# Reading a nanobody interface on a YbjN domain-containing protein

Our target was a bacterial YbjN domain-containing protein, with this sequence: MVNREDVVNFLHRMDLEFEEVAEGMWTAYPDEQDGGAPLVINHAPPLLVFRLKVLDVPQDQQKCSDLYRALLRANATELVHAAYGLEEDDVILTESLELENLDFNEFQATVDSFQMALATHLDSLAGYRDC

Our binder was a nanobody, which started out as: QVQLQESGGGLVQAGGSLRLSCAASERLSSIFAIGWYRQAPGKEREFVATILRYGGIYYADSVKGRFTISRDNAKNTVYLQMNSLKPEDTAVYYCAALVFRGGQGYMYWGQGTQVTVSS

In silico complex, binder last:
Amino acid sequence: MVNREDVVNFLHRMDLEFEEVAEGMWTAYPDEQDGGAPLVINHAPPLLVFRLKVLDVPQDQQKCSDLYRALLRANATELVHAAYGLEEDDVILTESLELENLDFNEFQATVDSFQMALATHLDSLAGYRDC
Amino acid sequence: QVQLQESGGGLVQAGGSLRLSCAASERLSSIFAIGWYRQAPGKEREFVATILRYGGIYYADSVKGRFTISRDNAKNTVYLQMNSLKPEDTAVYYCAALVFRGGQGYMYWGQGTQVTVSS
């Protein structure tokens, strides 16, 4: 089972800027652009949990409906790893990996999927921020 | 901050059963993952079982088929039914919850409950 030290080694191999902000919790910036939310990684056996806040849920009900349809379509057709979801008033991107037999290739693919999702969807989703 | 209170520990003979409870100060629907870990004297703390907000359930290999995790959302309580107990199950059992807030993950721990299995 992948331990905390293994996750730190994976992060170094990705050459990501990261910080361990609590035991078994890291923030990383896969986009490297200012103002982006961090990728949060938690080592919580049996899982390694990845989460990133994308935007606030809009107040306008009709824009929320359109947003949710767009997110569901992206989940179904564009994401290989990770999925959009809702958590309280946040739209998030999330993925959970089993620590048993986790290797660097799977870790890298997951981080790459977050980076690609942000690069592909962020501009199109920005229109919903003012709902 | 999530508060977790374990109960149900005690002394039991090998082959016996115990049911642990973990009462949470928040609704279980606001907790990403909640479960059980244990630590025997002189050993590292180890994963036992967890239940995810959406219902996914995971067990350590050492307890599969003997232990069952469940929850009661109305009571904000998670249970660990421990059957066919062995002396090797002797440990302090901790409830732990992973919660995400403000873009951060927080792990909260209970104080633990002692389980002792005598031969």

The site lay mostly on the target's strands, mixing nonpolar residues (M25, V40, A44, L47, V49) with polar and charged ones (N42, R51, K53, E87, E98). Target loops added A37, P38, P45, P46 and E88, among others.

Every structure here was modeled, and every binding outcome was a prediction from those models rather than a measurement. A script chose each substitution and applied it to the best design so far, which I'll call the parent. Residues are numbered sequentially along each chain, not by an antibody scheme.

## 1. Q104→S

We began with Q104 in the binder's CDR3, the third of its binding loops. The starting design had no reliable placement on the target, so I couldn't assign this glutamine any contacts. Relative to the parent, Q104→S did not appreciably alter the predicted association. The serine only grazed target M25, and we kept the starting design.

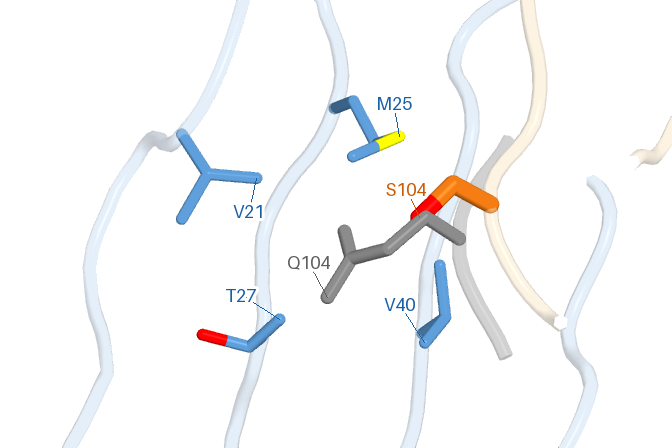
Q104→S with target V21, M25, T27 and V40, showing the old side chain in gray, the new one in orange and target residues in blue. Throughout, dashed lines are the polar contacts of just the one model drawn; the discussion ignores those that don't recur across predictions.

## 2. Y58→H

In CDR2, binder Y58, also without assignable partners, became histidine. With Y58→H, predicted binding weakened. The pose remained uncertain, so no contact explained the loss, and tyrosine stayed.

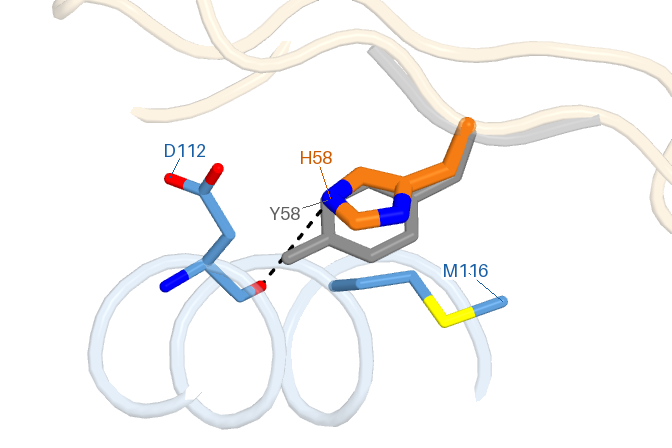
Y58→H with target D112 and M116, the parent overlaid on the new pose.

## 3. G105→H

Back in CDR3, binder G105 had no established contacts when it was replaced by histidine. The way I saw it, G105→H was a loss for predicted binding. The model still couldn't place the binder with confidence, and we kept glycine.

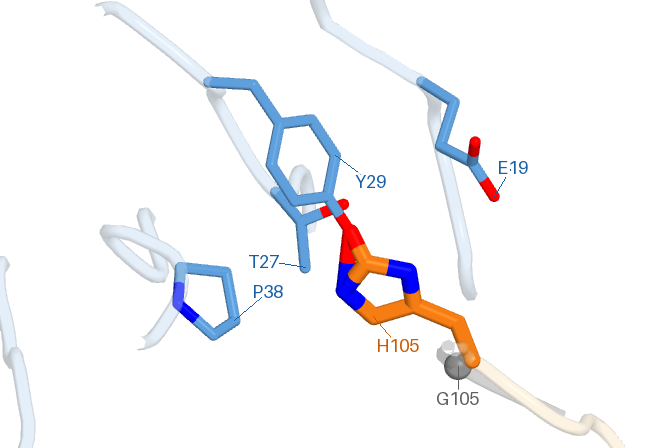
G105→H with target E19, T27, Y29 and P38, the parent overlaid on the new pose.

## 4. M107→V

Binder M107, a CDR3 methionine whose partners were unknown, became a shorter, branched valine. Due to M107→V, the modeled interaction was undermined. Without a trustworthy pose I couldn't say why, and the substitution was dropped.

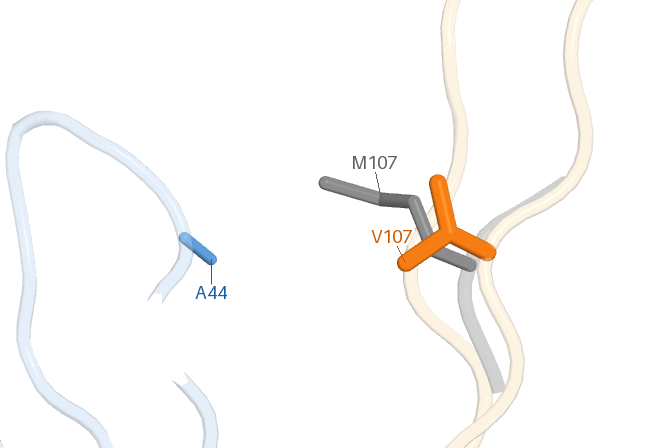
M107→V with target A44.

## 5. G105→Y

Binder G105, still unplaced, was next changed to tyrosine. Relative to the parent, G105→Y weakened the predicted association. No dependable contacts emerged for the ring, and the parent stood.

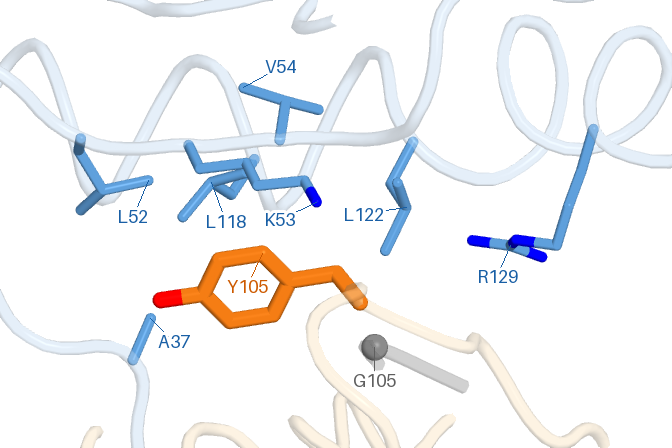
G105→Y with target A37, K53, V54 and L118, the parent overlaid on the new pose.

## 6. G105→E

The same glycine then became a negatively charged glutamate. With G105→E, computed binding weakened, and the pose stayed unresolved. Histidine, tyrosine and glutamate had all fallen short, so perhaps the loop needed glycine's small size or backbone freedom. That was only an inference, but G105 stayed.

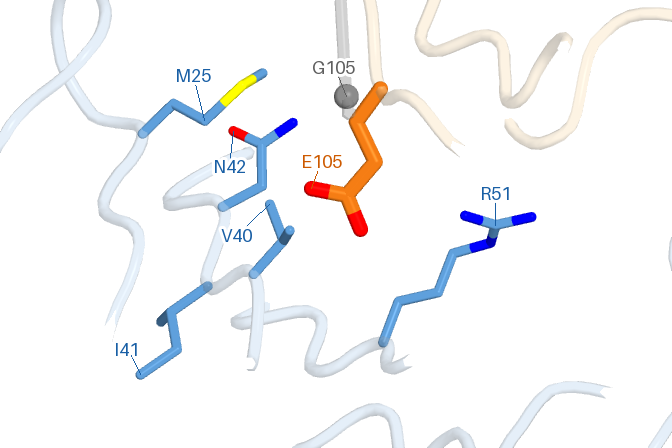
G105→E with target M25, V40, N42 and R51.

## 7. F32→Q

In CDR1, binder F32, with no defined partners, gave way to polar glutamine. As I read it, F32→Q was a loss for predicted binding. Removing the ring may have cost useful nonpolar surface, though the complex was too uncertain to show that. We retained phenylalanine.

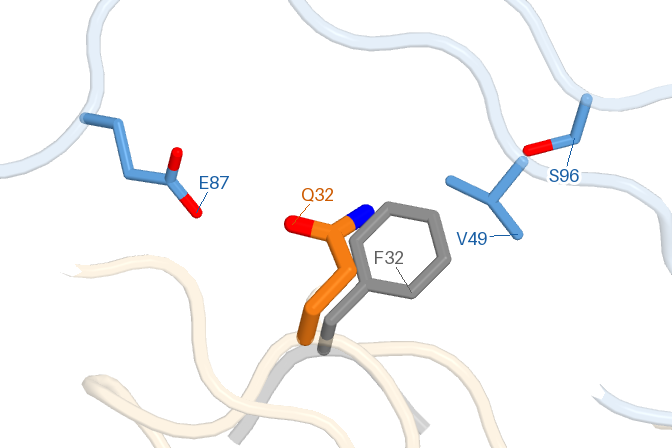
F32→Q with target V49, E87 and S96.

## 8. F100→L

Binder F100 in CDR3, likewise without reliable contacts, became leucine. Due to F100→L, the predicted interaction suffered. Again no settled pose offered an explanation, although the result suggested that being hydrophobic was not enough here. F100 remained.

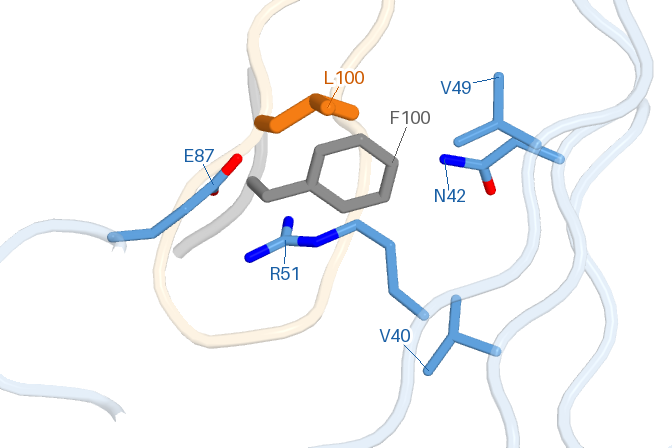
F100→L with target V40, N42, V49, R51 and E87.

## 9. G103→Y

Binder G103, another CDR3 glycine with no assignable contacts, became tyrosine. Relative to the parent, G103→Y strengthened the predicted association.

The new ring lay against target P38, V40 and K53. Proline, valine and the hydrocarbon stretch of lysine all offer surfaces that suit an aromatic ring, so I inferred that tyrosine gave the loop an anchor glycine couldn't supply. This variant became the parent.

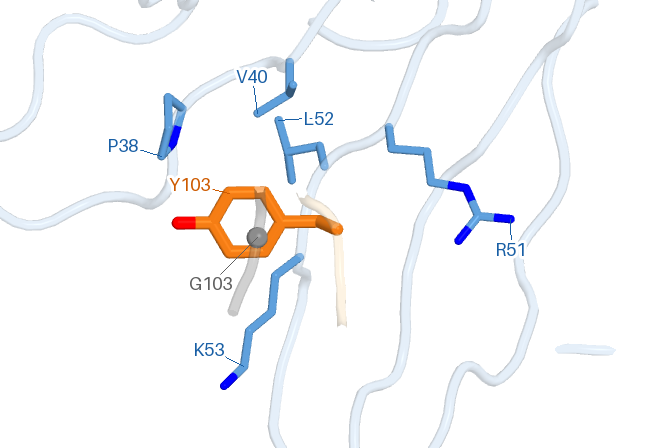
G103→Y with target P38, V40, R51 and K53.

## 10. Q104→S

With Y103 in place, binder Q104 lightly brushed target M25, and it was again shortened to serine. With Q104→S, predicted binding improved.

Serine itself hardly reached target V40, but its surroundings shifted. Binder R27 gained a salt bridge to target E88, and binder Y58 met target L47. Binder R53 settled against target E87 and no longer sat near the like charge of target R51, while binder Y103 lost its packing on target V40.

Perhaps the smaller side chain let the binder seat itself better, but only once Y103 was there, which would fit the neutral result in trial 1. We carried G103→Y/Q104→S forward.

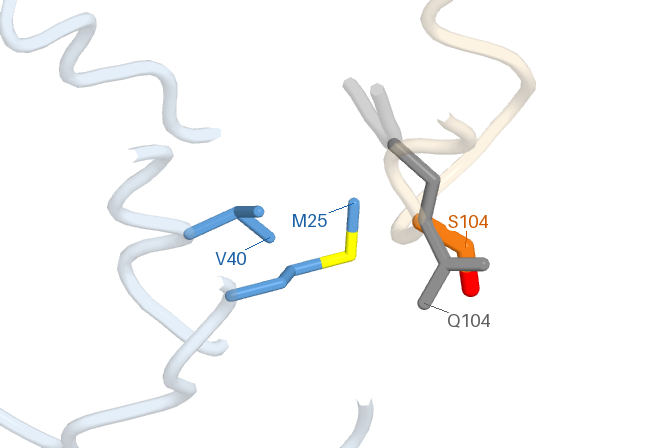
Q104→S with target M25 and V40.

## 11. Y58→M

Binder Y58, now resting against target P46, L47 and E98, became methionine. To my eye, Y58→M was a loss for modeled binding.

Methionine reached the same residues, and the backbone of binder G105 gained a hydrogen bond to target N42. However, binder R27 lost its salt bridge, and binder L52 and R53 lost their packing on target L47 and E87, respectively. Since histidine had also fallen short, I suspected that tyrosine's broad ring helped set the binder's orientation. We kept it.

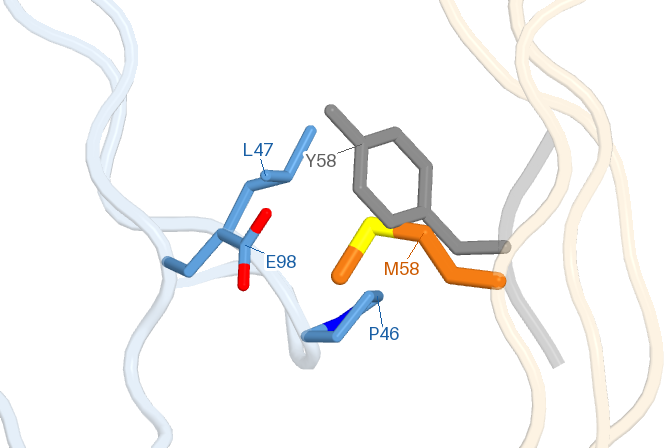
Y58→M with target P46, L47 and E98.

## 12. L98→N

Binder L98 in CDR3 sat against target N42 and V49, and was changed to asparagine, similar in size but polar. After L98→N, the predicted interaction was essentially undisturbed.

Asparagine made a hydrogen bond to target N42, and binder F100 picked up target M25. In exchange, binder Y37 lost its hydrogen bond to the backbone of target P45, and binder F47 and L52 came away from target P46 and L47, respectively. Gains and losses apparently balanced, and the parent kept leucine.

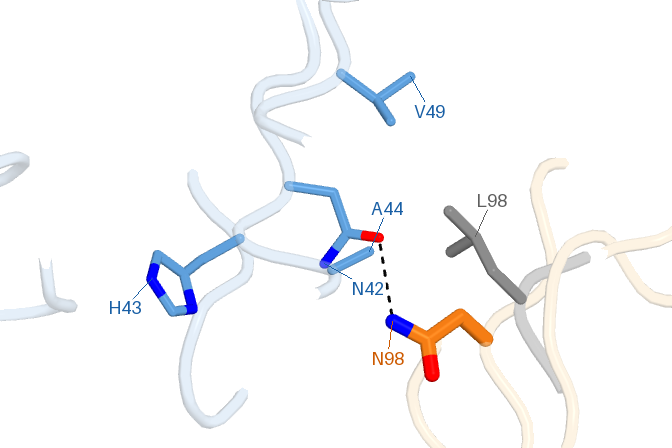
L98→N with target N42, H43, A44 and V49.

## 13. R53→Y

Binder R53 in CDR2 lay against target E87 and formed a salt bridge with it. This trial put tyrosine there. Relative to the parent, R53→Y greatly weakened the predicted association.

The binder could no longer be placed reliably. A neutral ring cannot replace a charge pair, so the salt bridge had probably helped to hold the pose. Arginine stayed.

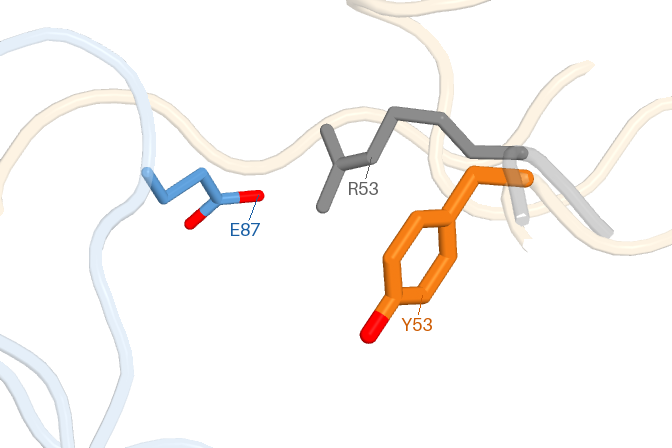
R53→Y with target E87.

## 14. A33→L

Binder A33 in CDR1, which made no consistent contact with the target, was enlarged to leucine. With A33→L, predicted binding improved greatly.

Yet leucine only skimmed target A44 and L47, and the salt bridge from binder R27 to target E88 disappeared. Leucine may have filled space beside that nonpolar patch, but the contacts didn't account for so large a gain. The parent became A33→L/G103→Y/Q104→S.

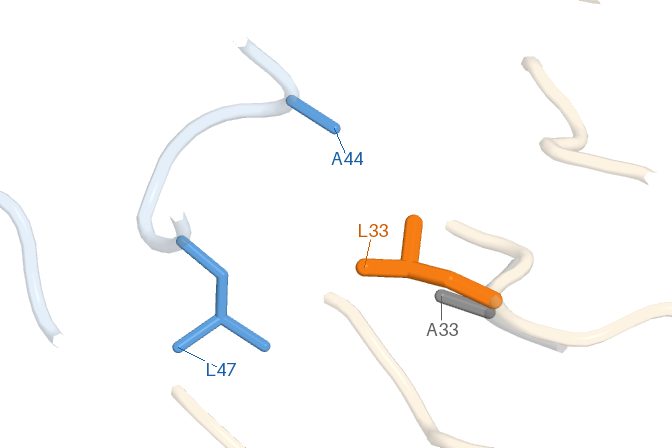
A33→L with target A44 and L47.

## 15. L98→N

In this parent, binder L98 still leaned on target N42 and V49, and asparagine was tried again. The way I saw it, L98→N was a large loss for predicted binding.

Asparagine hydrogen-bonded to target N42 and touched target A44, while binder F32, F47 and S104 gained contacts with target L47, M1 and M25, respectively. But binder F100 lost its packing on target N42 and E87, and binder R53 lost its own on E87.

The parents in trials 12 and 15 differed only by A33→L. I inferred that the fit reached with L33 depended more on a nonpolar residue at binder position 98, so a once tolerable substitution became costly. We kept L98.

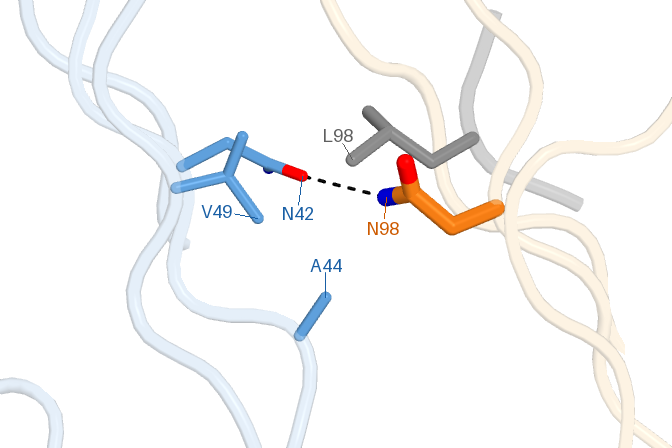
L98→N with target N42, A44 and V49.

## 16. R53→K

Binder R53, still packed against and charge-paired with target E87, became lysine. After R53→K, the modeled interaction was largely undisturbed.

Lysine gave up the packing but preserved the salt bridge. Set beside the tyrosine result, that suggested positive charge mattered more here than arginine's particular shape. The parent was unchanged.

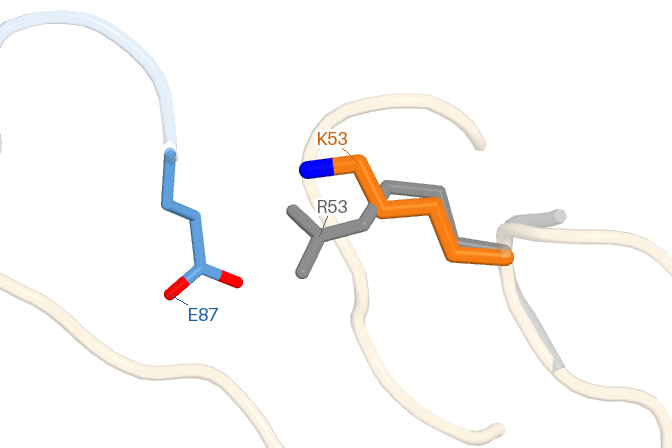
R53→K with target E87.

## What the predictions favored

The best design overall carried A33→L/G103→Y/Q104→S. It had a confidently modeled interface and was predicted to bind far better than the start. Its sequence was: QVQLQESGGGLVQAGGSLRLSCAASERLSSIFLIGWYRQAPGKEREFVATILRYGGIYYADSVKGRFTISRDNAKNTVYLQMNSLKPEDTAVYYCAALVFRGYSGYMYWGQGTQVTVSS

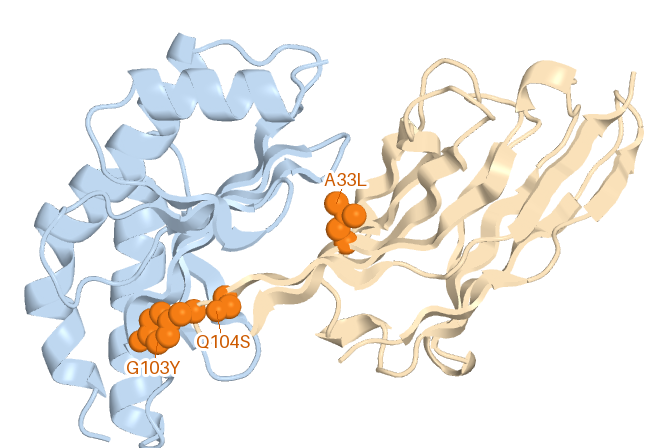
The whole final complex, with the target in pale blue, the binder in pale orange and the side chains that differ from the start as orange spheres.

So what did this target want? In the binder's CDR3, the predictions favored an aromatic Y103 against target A37, P38 and K53, with a small serine beside it at 104. They also favored nonpolar L98 and aromatic F100 over target N42 and V49, with F100 extending to target R51 and E87. The backbone of binder G102 added a hydrogen bond to target R51.

In CDR1, they favored binder F32 on target V49, and leucine over alanine at binder position 33, near target A44 and L47. In CDR2, they favored arginine or lysine at binder position 53, facing target E87, and tyrosine at 58, across target P46, L47 and E98. Binder Y37, F47, T50 and L52 covered the target's P45 to L47 stretch, although no trial tested them.

The predictions argued most strongly against replacing the positive charge at binder position 53 with a neutral ring and, once L33 was present, against a polar residue at 98. They also discouraged replacing Y58. Changes to binder F32, F100, G105 and M107 looked unfavorable too, but those were tried before the pose had settled, and the same substitution could fare differently in a different parent.